# Side-chain substitutions in a minibinder against mitochondrial ribosomal protein S7

A surface that mixes hydrophobic and basic side chains poses a double problem: a binder must bury the first kind without leaving the charges of the second unsatisfied. The site studied here, a largely helical face of the mitochondrial 28S ribosomal protein S7 from Endopterygota, was such a surface. No experiment stands behind the structures or outcomes described; all were computed.

Target sequence: MINHIMEKGKKKLARSLVEKAFENIKRAQIERYHLASSPEEKEKIELDPKKILYKAVENCMPILQLQPVKRGGITYQVPTPITDKRALFLSIKWLIEATNDKDRTIHFPEQFAWELLDAANNTGKVVKRKQDLHRLCEANRAYAHYRWS

Starting minibinder, 93 residues: MSKKERRRRRMRSVMLFIIIQGELAKMPVSDDAVKDAFLQARAEISEMDDDDEDFKDQLKDLLDEAIDALEDGDFEDFLDEMEDEFEDFFDDQ

In the starting model, binder helix 1 lay across hydrophobic target residues including V18, L53, I92, I96 and F112. Helix 2 met target K85, R86 and F89, and helix 4 faced target K12 to R15. Each round altered the best design so far and was compared with it. Residues belong to the binder unless marked as the target's.

## Round 1: K26->Y/D80->P

With K26->Y/D80->P, predicted affinity for the target fell. Y26 removed a like-charge approach between helix 1 and target K50 but found no lasting contact. P80 gave up a salt bridge to target R15 and placed proline, a poor helix former, in helix 4. These costs probably outweighed any relief, and the starting design was retained.

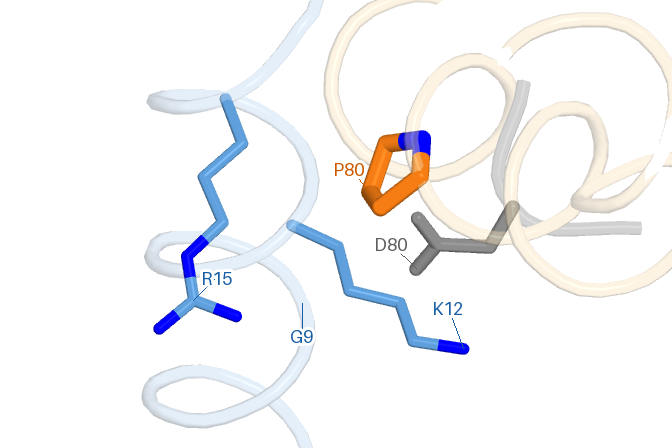
D80->P near target G9, K12 and R15, with the old side chain gray, the new one orange and target residues blue. Only one of the repeated predictions is pictured each time, with dashes for its possible hydrogen bonds; a bond that most other predictions lack is treated as absent in the text.

## Round 2: L16->I/D36->S

Of the starting design and the L16->I/D36->S variant, the better predicted binder was the variant. I16, in helix 1, kept the contacts with target I96 and F108 and added target V18, suggesting that a β-branched shape suited this hydrophobic patch. S36, in helix 2, lay against target K85 as the aspartate had. Nearby in helix 1, S13 gained a hydrogen bond to target N100. Both substitutions were carried forward, their contributions unresolved.

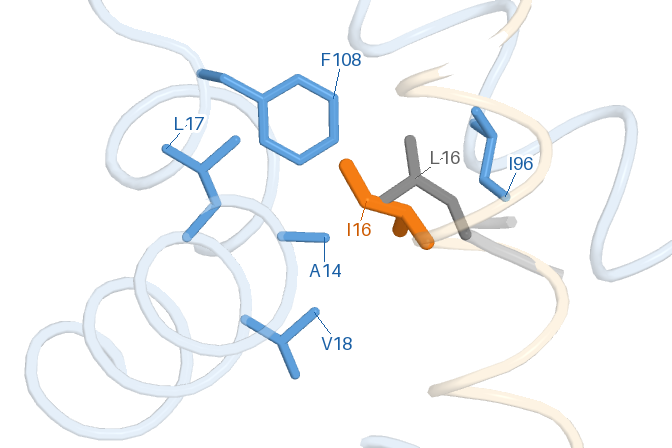
L16->I with target A14, L17, V18, I96 and F108.

## Round 3: S36->E/A37->L

The computed effect of S36->E/A37->L on binding was strongly negative. E36 touched target K85 without forming a salt bridge. L37 extended the alanine's contact with target F89 to target K85 and L88, but Q40 lost its hydrogen bond to the backbone of target K85. The added bulk may have displaced helix 2, and the pair was discarded.

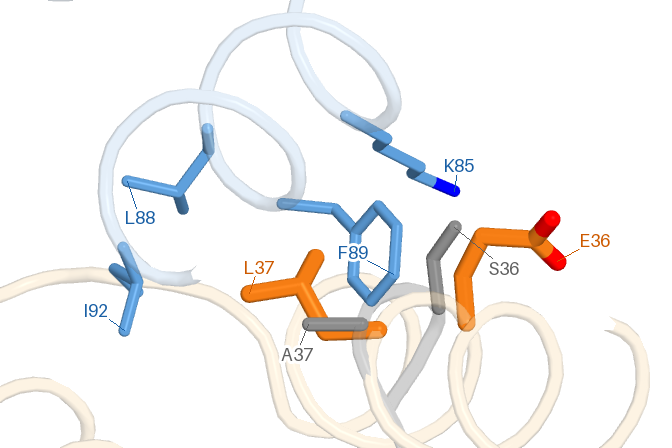
A37->L and S36->E with target K85, L88, F89 and I92.

## Round 4: A37->I/D80->N

A37->I/D80->N was predicted to be strongly affinity-reducing and was not kept. I37 reached target L88 as well as F89, and the same Q40 hydrogen bond disappeared, again suggesting little room at position 37. Neutral N80 reduced the salt bridge with target R15 to a hydrogen bond, a second possible cost.

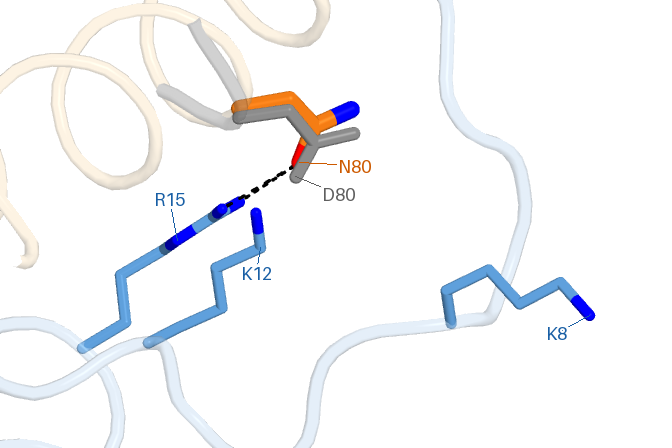
D80->N with target K8, K12 and R15.

## Round 5: F17->L/E83->Y

With F17->L/E83->Y, predicted affinity fell sharply, and the variant was dropped. It could not be placed reliably on the target, so only the former contacts could be interpreted. F17, in helix 1, had covered target F89, I92 and I96. E83, in helix 4, had hydrogen-bonded to the backbone of target L13, A14 and R15 while pairing with the charge of target R15, a combination that tyrosine would be unlikely to reproduce.

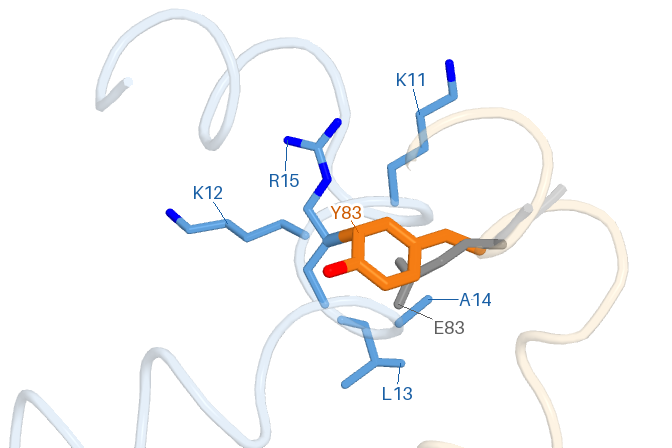
E83->Y with target K11, K12, L13, A14 and R15.

## Round 6: E83->F/E87->L

Of the best design so far and the E83->F/E87->L variant, the former was by far the better predicted binder and was retained. The variant had no dependable binding geometry. Since E87 had made no persistent target contact, the likelier cause lay at position 83, where phenylalanine offered neither a charge nor a side-chain hydrogen-bond acceptor.

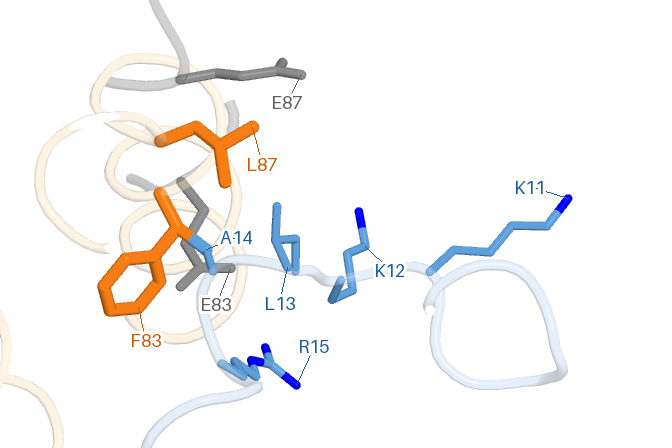
E83->F and E87->L with target K11, K12, L13, A14 and R15.

## Round 7: S13->P/A37->L

The modelled effect of S13->P/A37->L on binding was severely negative, and neither substitution was kept. The arrangement of the complex became uncertain. Proline removed the hydroxyl available to target N100 and may have distorted helix 1, but L37 had already accompanied a large decline, so the blame could not be divided.

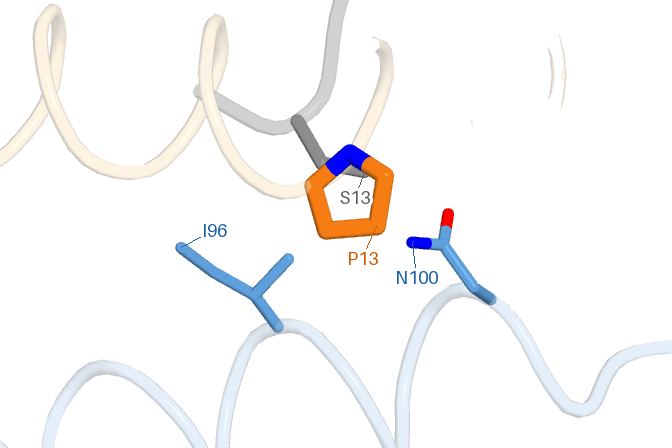
S13->P with target I96 and N100.

## Round 8: M15->I/I20->L

M15->I/I20->L was predicted to be affinity-enhancing. In helix 1, L20 kept target V18, I92 and F112 and exchanged target L53 for I96, whereas I15 only grazed target A14, against which methionine had rested. F90 also gained contacts with target A14 and L17. Leucine may have fitted the hydrophobic surface better at unchanged volume, although its effect was not isolated. Both substitutions were carried forward.

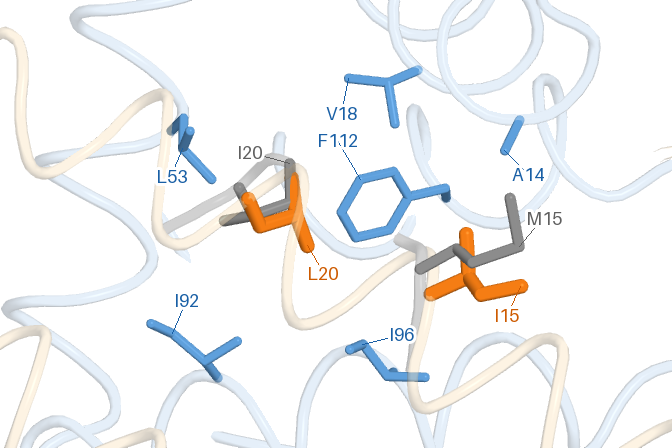
I20->L and M15->I with target A14, V18, L53, I92, I96 and F112.

## Round 9: A41->N/L79->W

With A41->N/L79->W, computed affinity dropped steeply, and the pair was rejected. No credible docked arrangement emerged. A41, in helix 2, had only brushed target F89, while L79, in helix 4, had lain against target R15 and hydrogen-bonded to it through the backbone. A polar amide beside the aromatic ring or a bulky indole beside the arginine could have been responsible.

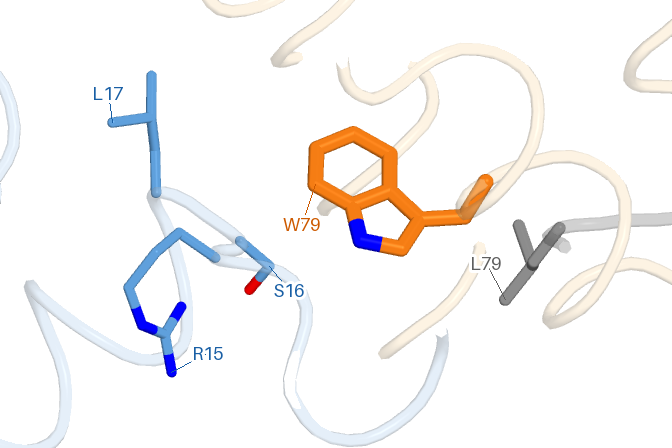
L79->W with target R15, S16 and L17.

## Round 10: E23->L/D80->K

Between the best design so far and the E23->L/D80->K variant, the prediction heavily favored the former, which was retained. L23, in helix 1, traded a salt bridge with target K50 and a backbone hydrogen bond to target Y54 for contacts with target F22 and L53. K80 reversed the charge facing target R15 and lost that salt bridge. The new hydrophobic packing apparently could not repay the lost ion pairs.

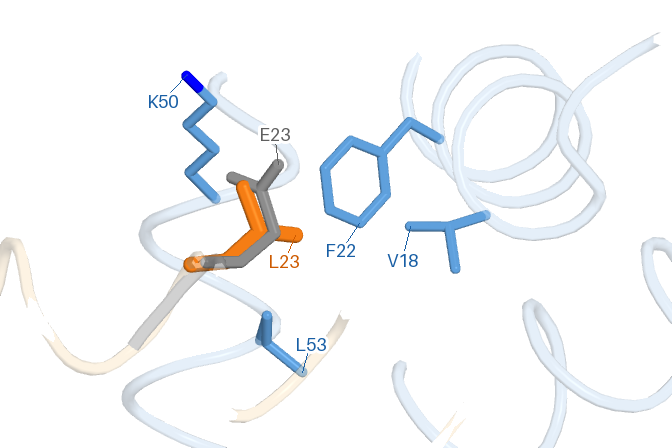
E23->L with target V18, F22, K50 and L53.

## Round 11: Q40->M/L79->V

The predicted effect of Q40->M/L79->V on binding was negative, and the variant was set aside. M40 still packed against target R86 and F89 but lacked the amide that had hydrogen-bonded to target R86 and the backbone of target K85. The shorter V79 scarcely reached target R15. E76 also lost its salt bridge to that arginine, and E83 some of its hydrogen bonds, suggesting that leucine had helped organize this polar cluster.

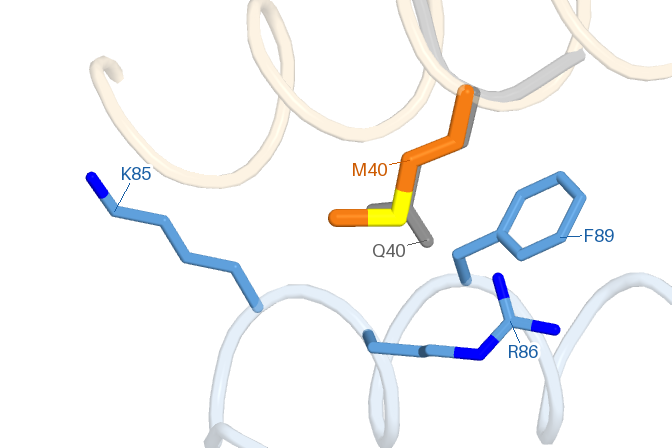
Q40->M with target K85, R86 and F89.

## Round 12: L20->V/E83->N

L20->V/E83->N was computed to be markedly affinity-reducing and was discarded. The smaller V20 lost target V18 and I96, though it picked up target L53. N83 preserved the hydrogen bonds to the target backbone but not the salt bridge with target R15. Those bonds were thus insufficient to rescue the pair, which may have suffered from lost charge, lost volume or both.

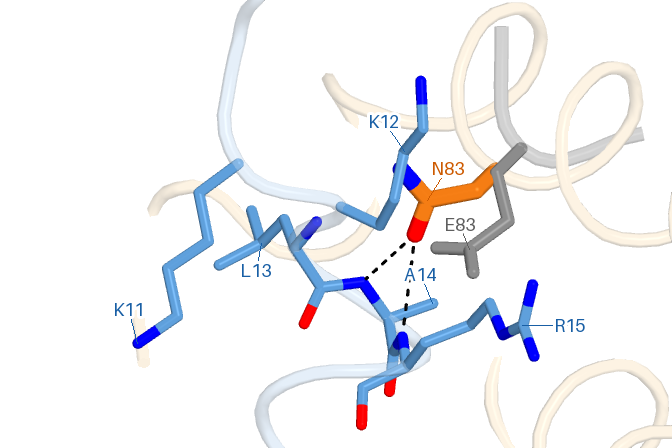
E83->N with target K11, K12, L13, A14 and R15.

## Round 13: E76->K/L79->G

With E76->K/L79->G, modelled affinity fell substantially, and neither change was adopted. Both helix 4 positions lost contact with target R15, as did I19 in helix 1. Lysine replaced a salt-bridging acid with a like charge, while glycine removed the packing side chain and probably loosened the helix.

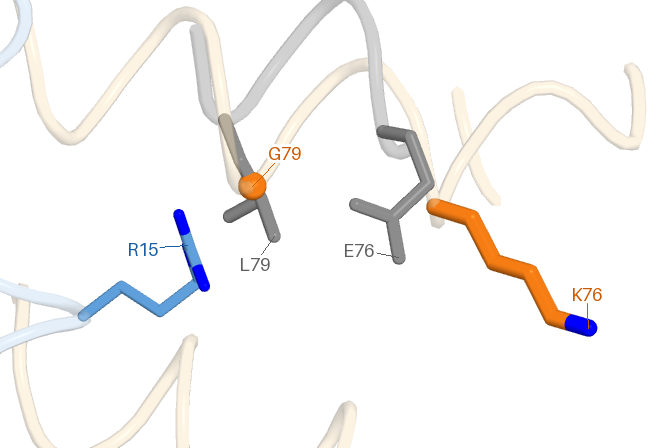
E76->K and L79->G with target R15.

## Round 14: A41->W/E83->D

Of the best design so far and the A41->W/E83->D variant, the former was much the better predicted binder and stayed in place. W41 reached target F89 and K93, but E44 lost its packing against that lysine. D83 kept the negative charge yet lost both the salt bridge and the backbone hydrogen bond to target R15. Aspartate was probably too short, although the tryptophan may have contributed.

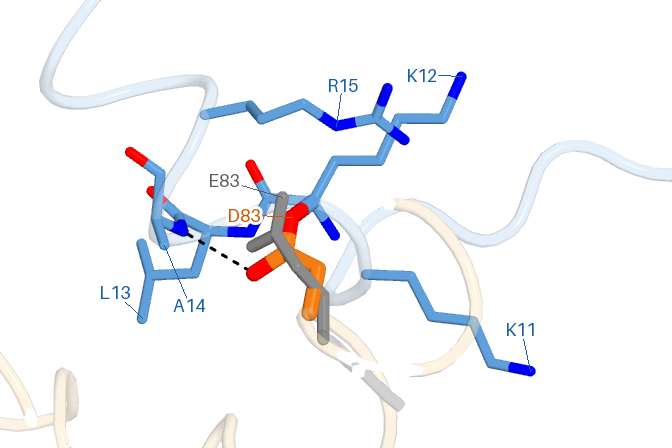
E83->D with target K11, K12, L13, A14 and R15.

## Round 15: Q21->F/M27->A

The computed effect of Q21->F/M27->A on binding was positive. Q21, in helix 1, had hardly met target I92, whereas F21 packed against target L88 and I92. In the following loop, A27 replaced methionine's packing on target Y54 with a backbone hydrogen bond, while P28 and V29 settled against target Y54 and L88, respectively. The ring may have filled unused space and the alanine let the loop approach. Both were kept.

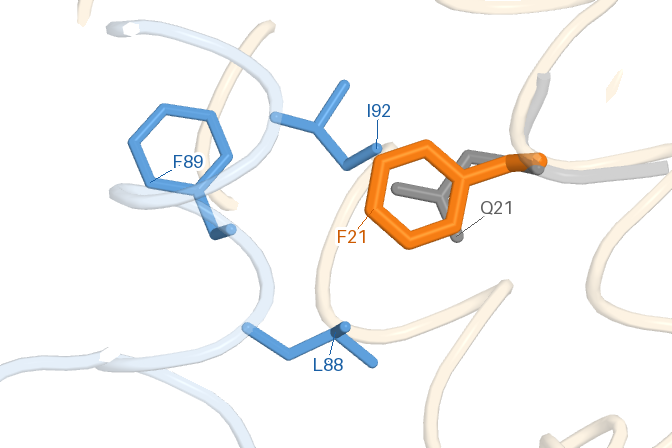
Q21->F with target L88, F89 and I92.

## The resulting design and the demands of the site

The best design overall carried M15->I/L16->I/I20->L/Q21->F/M27->A/D36->S. Its interface was modelled with confidence, and it was predicted to bind far better than the starting design.

Final sequence: MSKKERRRRRMRSVIIFIILFGELAKAPVSDDAVKSAFLQARAEISEMDDDDEDFKDQLKDLLDEAIDALEDGDFEDFLDEMEDEFEDFFDDQ

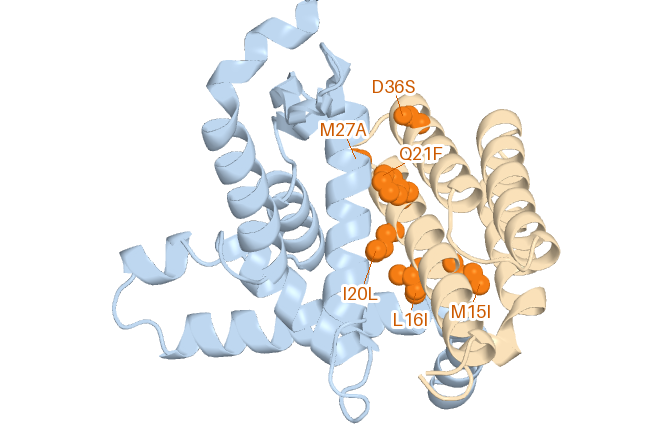
The whole final complex, with the target pale blue, the binder pale orange and side chains that differ from the start as orange spheres.

Because substitutions came in pairs, preferences at single positions remained inferences. The predictions favored a hydrophobic face on helix 1, with I16, F17, L20, F21 and L24 covering target V18, L53, L88, F89, I92, I96, F108 and F112. At its edges, they favored S13 beside target N100, an acid at position 23 for target K50, and a small residue at 27 near target Y54. On helix 2, they favored small side chains at 36, 37 and 41 and a hydrogen-bonding amide at 40, with E44 pairing with target R86 and K93.

On helix 4, the predictions favored surrounding target R15 with acids at 76, 80 and 83 and a leucine at 79. Glutamate at 83 appeared to have both the charge and the reach to engage the arginine and the adjoining target backbone. They disfavored neutralizing or reversing these acids, shortening E83, enlarging A37 or A41, and placing proline or glycine in the contacting helices.